Client: The target is small ribosomal subunit protein bS20 from Chloroflexota.

Target sequence: MPHSKQAQKQARNAEKRRLRNRAVRSRTKTFITRAERLIFAGEMESAQAAVVESISALDKAAERGIIHPNNAARRKSRLMKKLNRAQASAAEVIEEEVAEAEEGKEEEAGKKEKGK

Starting binder: PTPAEKTMLRIVLAMMRTAFADFQEEARRAIEANGGSPRLKAIAEKYTAKLEALMAQAEEAAKAGDLPKAEELAFQHLQTLNSWEEEADQ

Consultant: Every verdict on binding here, like every structure, comes from prediction rather than measurement.

Client: The first design makes two binder mutations, M8->R and E71->F. M8, in helix 1, rests against target G42, and E71, in helix 3, against target A41. What happens?

Consultant: The pair is predicted to be advantageous, so this design becomes the parent on which further mutations are made. R8 lies against target A41 and G42 and hydrogen bonds to the A41 backbone, while F71 only grazes F40 and A41. Binder V12 and M15 gain contacts with target A41 and I39, respectively, though binder A74 leaves F40. A closer fit around this patch may help, but neither mutation can be credited alone.

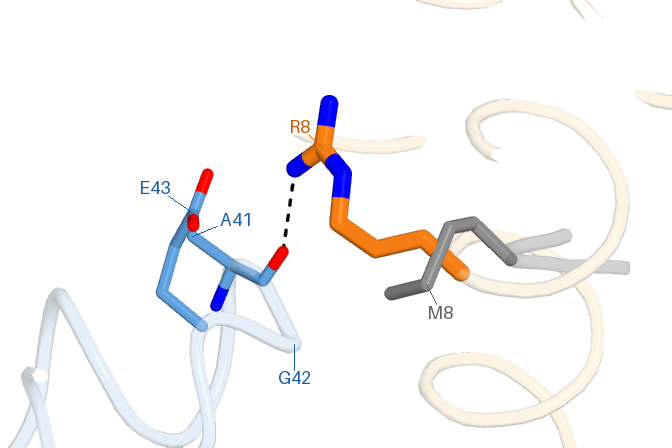
M8->R near target A41, G42 and E43, with the old side chain gray, the new one orange and target residues blue. Throughout, dashed lines are the polar contacts of just the one model drawn; the text follows the consensus of the predictions, so the two can differ.

Client: What about T18->G with F71->Q? T18, in helix 1, leans on target R85, and F71 has that light contact with F40 and A41.

Consultant: They are predicted to be tolerated, with no real change, and the parent stays. G18 hardly reaches target R85 and Q71 has no lasting contact, while binder A74 returns to target F40. Neither old side chain seems essential in this setting.

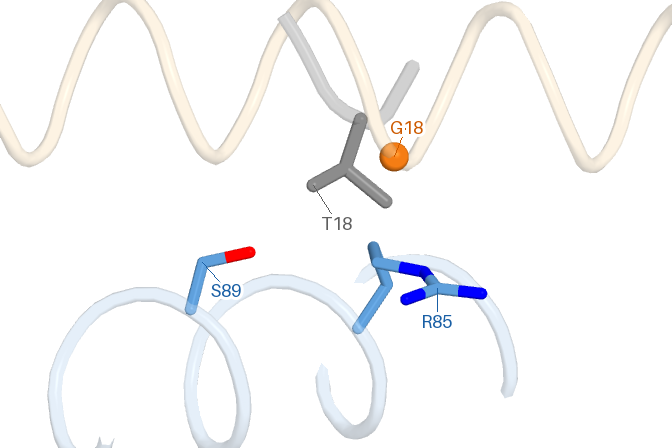
T18->G beside target R85 and S89.

Client: Binder R10, in helix 1, lies against target V93 and E97 and forms salt bridges with E96, E97 and E100. How does R10->V fare?

Consultant: It is predicted to destabilize the complex severely. Valine keeps the contact with target V93 but loses all those salt bridges. This acidic stretch probably needs a long, positively charged partner, which a short hydrophobic side chain cannot replace.

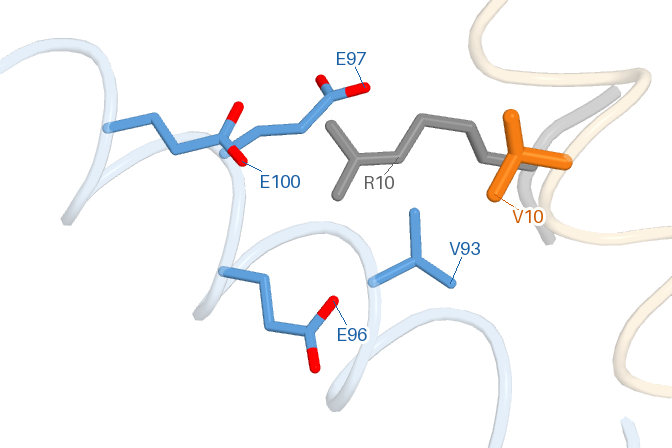
R10->V with target V93, E96, E97 and E100.

Client: And E85->W? Binder E85, in helix 3, sits against target R78 and makes a salt bridge with it.

Consultant: That mutation is predicted to be damaging. Tryptophan lies against target R78 and K82, but it is uncharged. Aromatic rings can pair well with basic side chains, yet here the added surface apparently does not repay the lost salt bridge.

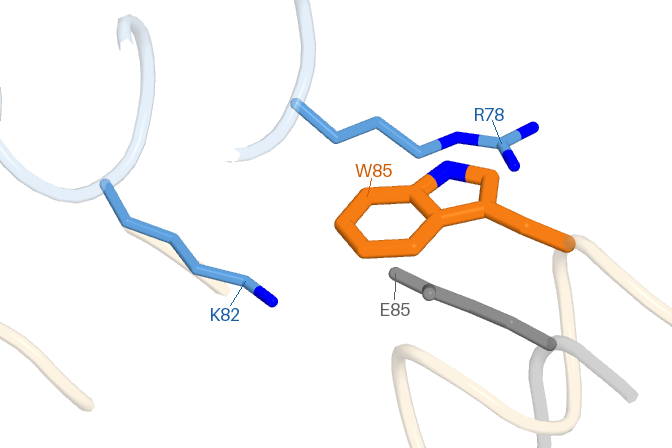
E85->W next to target R78 and K82.

Client: Next come R8->M, A19->M and F20->Y, all in helix 1. R8 bonds to the target's A41 backbone, A19 touches target R85, and F20 has no regular partner on the target.

Consultant: This combination is predicted to be tolerated, about level with the parent, and is not kept. M8 touches target A41 and G42 without the hydrogen bond, M19 reaches target F40 and K82, and Y20 stays off the interface. Gains and losses could be cancelling.

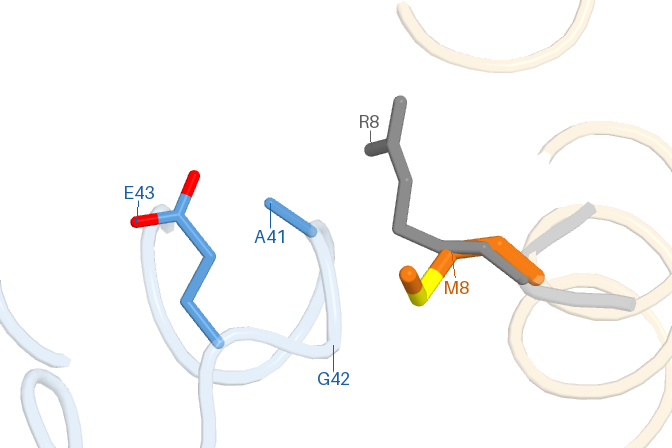
R8->M alongside target A41, G42 and E43.

Client: What does R8->M do alone, starting from that same arginine against target A41 and G42?

Consultant: By itself it is predicted to destabilize the complex. M8 contacts target F40, A41 and G42, but the backbone bond goes, as does binder V12's contact with A41. The previous design shares those losses, so either its other mutations compensate or these contacts are not the whole explanation.

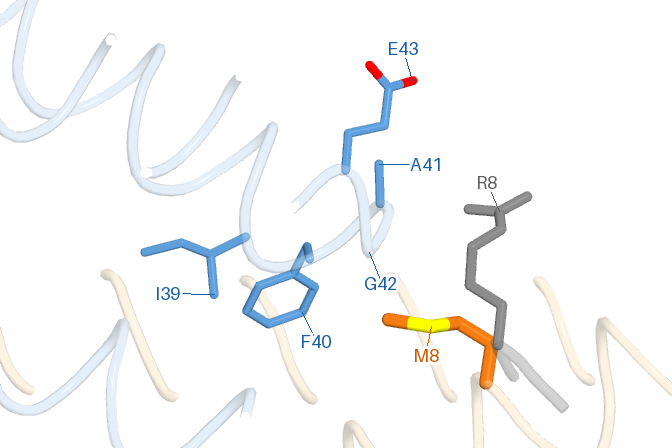
R8->M with the target stretch from I39 to E43.

Client: Suppose we combine A19->E, F71->P and F75->L. A19 touches target R85, F71 skims target F40 and A41, and F75, in helix 3, rests on target R37.

Consultant: Together they are predicted to be damaging. E19 reaches target F40 and K82, but P71 makes no sustained contact and L75 scarcely meets target R37. Binder N82 also loses a hydrogen bond to target E36. Proline lacks the backbone NH used in helical hydrogen bonding and may disturb helix 3, though its effect is not isolated.

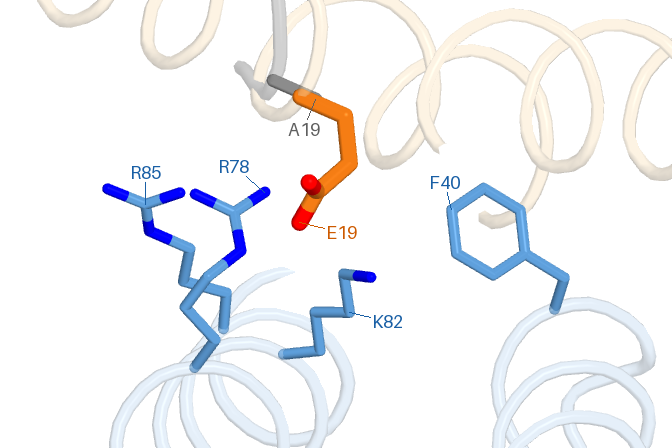
A19->E among target F40, R78, K82 and R85.

Client: How about F75->Y, at the ring lying on target R37?

Consultant: Tyrosine is predicted to be tolerated, without any gain, so F75 stays. The new ring also lies on target R37, which suggests that the aromatic face does the work and the hydroxyl adds little.

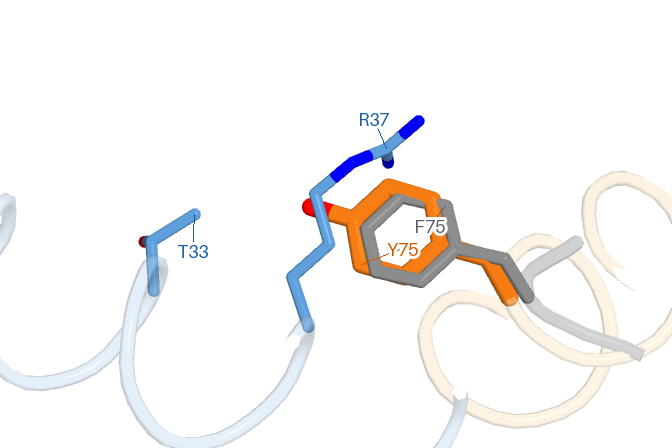
F75->Y near target T33 and R37.

Client: Now R8->L. Again, the arginine touches target A41 and G42 and bonds to the A41 backbone.

Consultant: This is predicted to be tolerated, leaving the parent in place. Leucine touches only target A41 and its side chain cannot hydrogen bond, so that bond looks dispensable. The contacts do not explain why leucine holds up where methionine alone falls short.

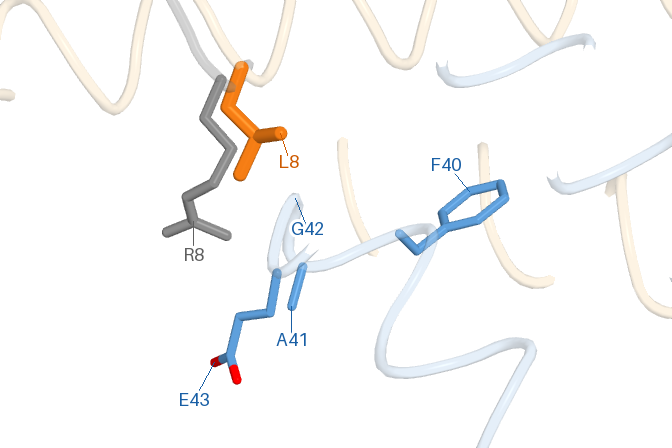
R8->L beside target F40, A41, G42 and E43.

Client: What of I11->S, V12->W and M15->L in helix 1? On the target, I11 touches A90 and V93, V12 touches F40 and A41, and M15 lies among I39, F40, A86 and S89.

Consultant: The set is predicted to be highly damaging. The binder can no longer be placed reliably, so there are no new contacts to describe. Serine removes hydrophobic surface, tryptophan adds bulk and leucine branches where methionine is flexible. Any of these could spoil a close nonpolar fit.

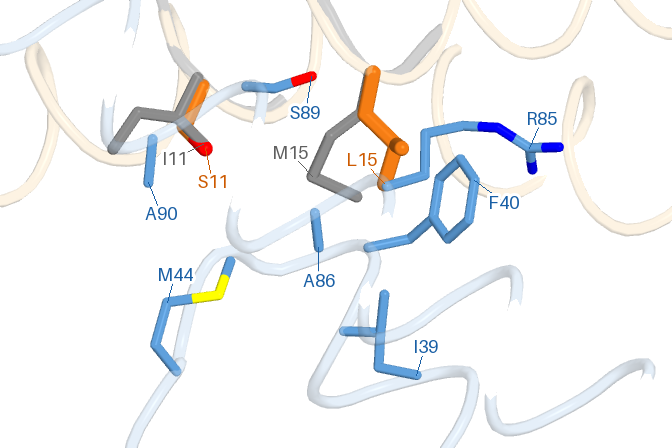
M15->L and I11->S overlaid on the parent's pose, with target I39, F40, A86, S89 and A90.

Client: Binder P68, in helix 3, has no consistent contact with the target. What follows from P68->D?

Consultant: It is predicted to be tolerated, with essentially no effect, and is not carried forward. Aspartate finds no partner either, presumably because the position lies outside the interface.

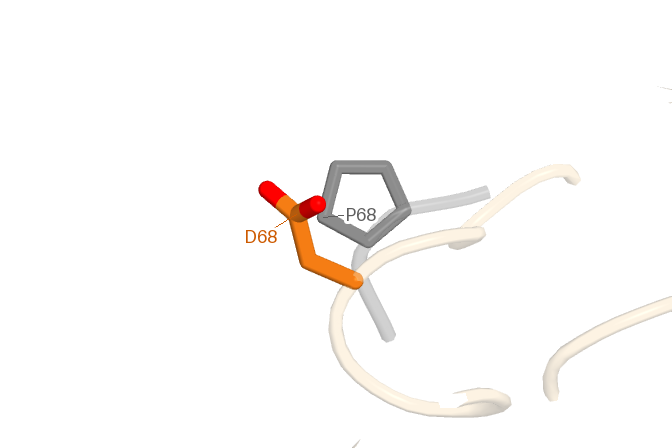
P68->D, with no target residue near enough to draw.

Client: Take R8->M, F71->Q and L81->I together. R8 has its bond to the target's A41 backbone, F71 brushes target F40 and A41, and L81, in helix 3, makes no steady contact across the interface.

Consultant: They are predicted to stabilize the complex greatly, and this design is the new parent. Q71 now touches target A41 and hydrogen bonds to its backbone, M8 rests on target G42, and I81 remains off the interface. Binder A74 gains target F40, and binder F75 gains T33. Neither R8->M nor F71->Q comes with a gain in earlier designs, so I81 may help helix 3 settle differently, but the credit belongs to the combination.

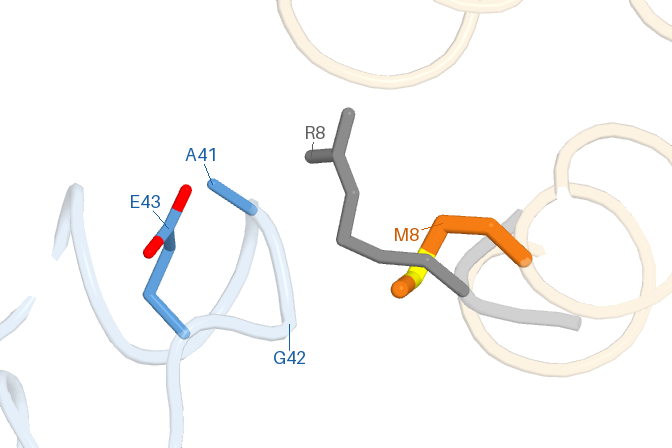
R8->M shown with target A41, G42 and E43.

Client: From that parent, what do T7->K and E26->L do? Both are in helix 1, where T7 hydrogen bonds to target E97 and E26 forms a salt bridge with target R78.

Consultant: The pair is predicted to be damaging. Despite its complementary charge, K7 only brushes target E97 and V93, and L26 has no lasting contact. Losing either polar link could account for the result.

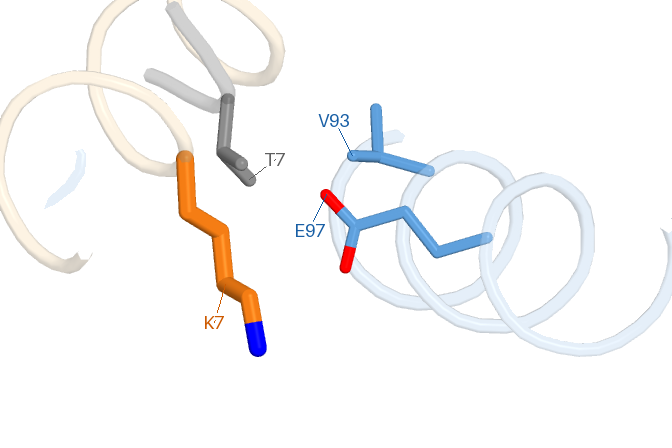
T7->K next to target V93 and E97.

Client: Then M15->V, A74->F and N82->H? M15 touches target F40 and A86. In helix 3, A74 touches target F40, and N82 hydrogen bonds to target E36 and K82.

Consultant: These are predicted to destabilize the complex sharply. V15 and F74 keep the same partners, but H82 loses the hydrogen bonds. Binder Q71 also lets go of target A41, and binder E72 loses its salt bridge to R37. The bulk at 74 might push helix 3 away, although the causes cannot be separated.

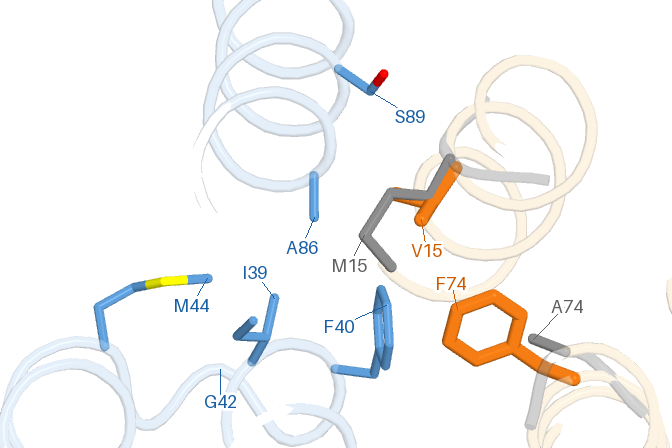
M15->V and A74->F around target I39, F40, A86 and S89.

Client: Consider V12->F, M16->V and Q71->Y. V12 and M16, in helix 1, lightly touch target F40, while Q71 bonds to the target's A41 backbone.

Consultant: This trio is predicted to be very damaging, and no dependable bound arrangement emerges. One plausible reading is that the space around target F40 and A41 cannot take both new rings, but the loss of the glutamine or the methionine may matter too.

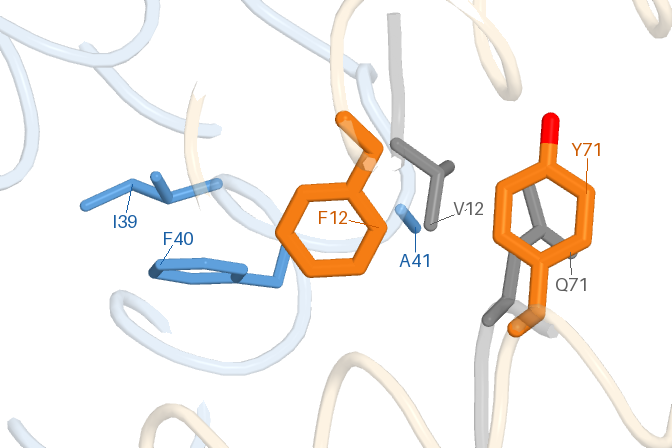
Q71->Y and V12->F overlaid on the parent's pose, with target I39, F40 and A41.

Client: Binder L78, in helix 3, lies against target E36, F40 and K82. What about L78->N?

Consultant: Asparagine is predicted to be advantageous, and this design takes over as parent. N78 still touches target F40 and now hydrogen bonds to E36 and K82. An amide can donate to glutamate and accept from lysine, which likely suits this charged border better than leucine does.

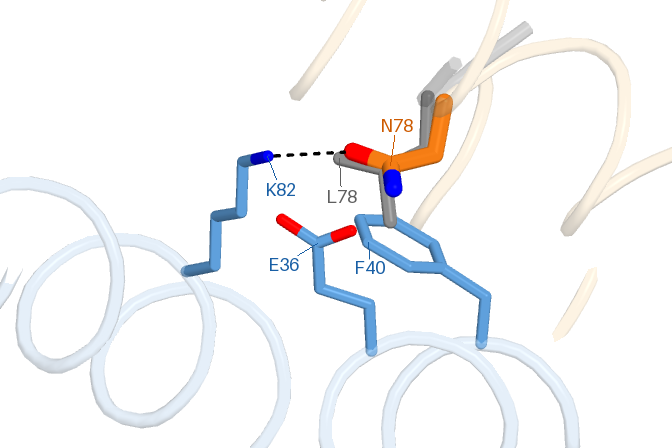
L78->N with target E36, F40 and K82.

Client: And E72->D, where the helix 3 glutamate forms a salt bridge with target R37?

Consultant: The swap is predicted to be tolerated, making little difference, so E72 stays. The shorter aspartate hardly reaches target R37, suggesting that this salt bridge contributes little.

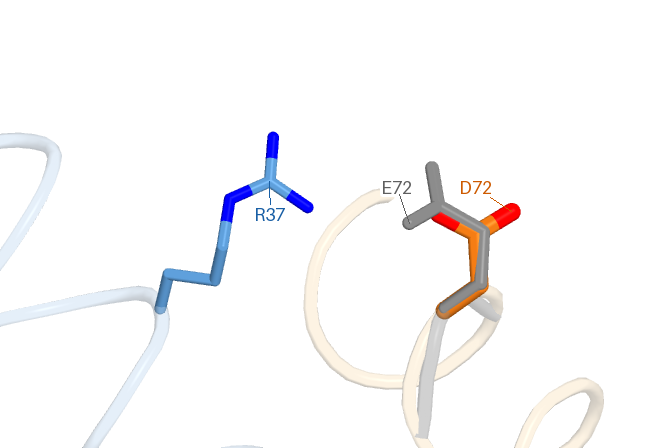
E72->D beside target R37.

Client: How do A14->S, M15->V and E26->W fare in helix 1? On the target, A14 grazes S89 and V93, M15 rests on I39, F40 and A86, and E26 now only skims R78.

Consultant: They are predicted to destabilize the complex. The binder shifts, with S14 hydrogen bonding to target R85, V15 adding target K82 and R85 to its contacts, and W26 lying on target R74 and R78. Meanwhile, binder T7 loses its hydrogen bond to target E97, and neither T7 nor R10 stays nestled against that residue. The new contacts seem not to repay the disturbance at the acidic stretch.

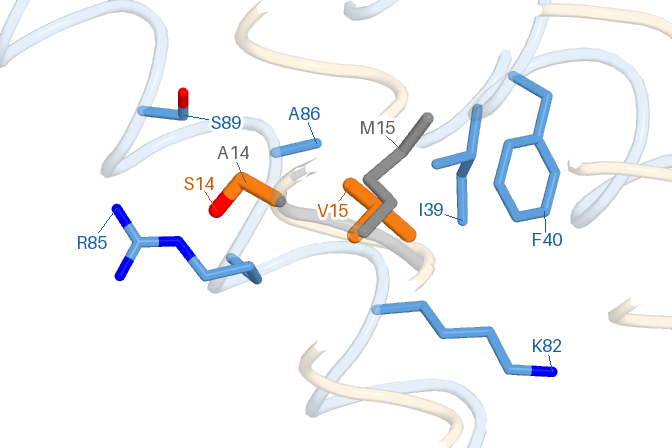
M15->V and A14->S, with the parent overlaid on the new pose, near target I39, F40, K82, R85 and A86.

Client: What about T18->G, E72->D and N78->L? On the target, T18 touches R85 and here hydrogen bonds to S89, E72 pairs with R37, and N78 bonds to E36 and K82 while touching F40.

Consultant: The combination is predicted to be severely damaging. G18 and D72 lose steady contact, L78 touches only target E36, and binder Q71 no longer rests against target A41. Reversing L78->N probably explains part of this. The other mutations, tolerated in earlier designs, may cost more when several supports go at once.

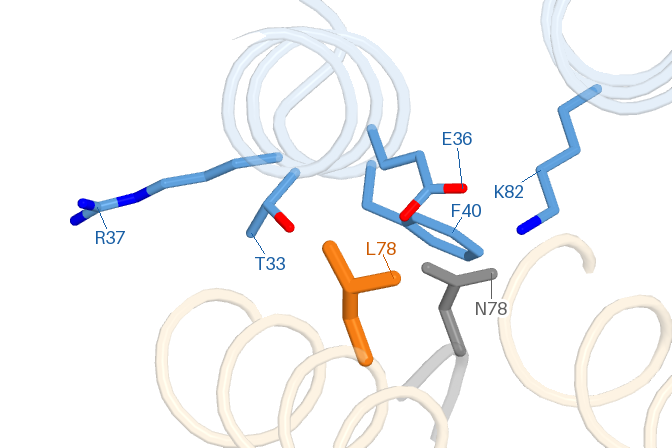
N78->L among target T33, E36, R37, F40 and K82.

Client: Which design comes out best overall?

Consultant: The one produced by L78->N, which is predicted to form a far more stable complex than the starting binder. Its net mutations are E71->Q, L78->N and L81->I.

Final binder: PTPAEKTMLRIVLAMMRTAFADFQEEARRAIEANGGSPRLKAIAEKYTAKLEALMAQAEEAAKAGDLPKAQELAFQHNQTINSWEEEADQ

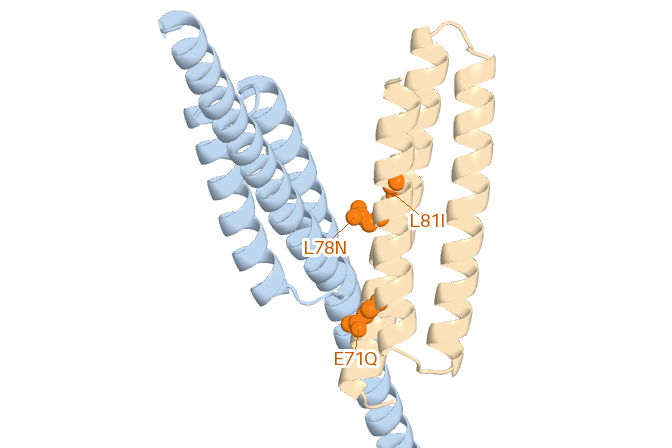
The whole final complex, with the target pale blue, the binder pale orange and side chains that differ from the start as orange spheres.

Client: So what does this target want from a binder?

Consultant: The predictions favor a nonpolar center flanked by complementary charges. On binder helix 1, the clearest need is a long, positive side chain at 10, with arginine facing target E96, E97 and E100. Evidence from combined mutations also supports a small hydrogen bonding residue at 7, and hydrophobic I11 and M15 against target I39, F40, A86, A90 and V93.

On binder helix 3, they favor an acid at 85 for target R78 and an amide at 78 for target E36 and K82. The amides N82 and Q71, the latter bonding to the target's A41 backbone, also look useful, though they and I81 are judged only in combinations. Phenylalanine or tyrosine serves at 75 against target R37, and binder positions 68 and 72 accept aspartate.

The predictions argue against removing the charges at binder 10 and 85. Less directly, they discourage proline at 71, crowding target F40 with large rings at binder 12 or 74, and giving up several polar contacts together.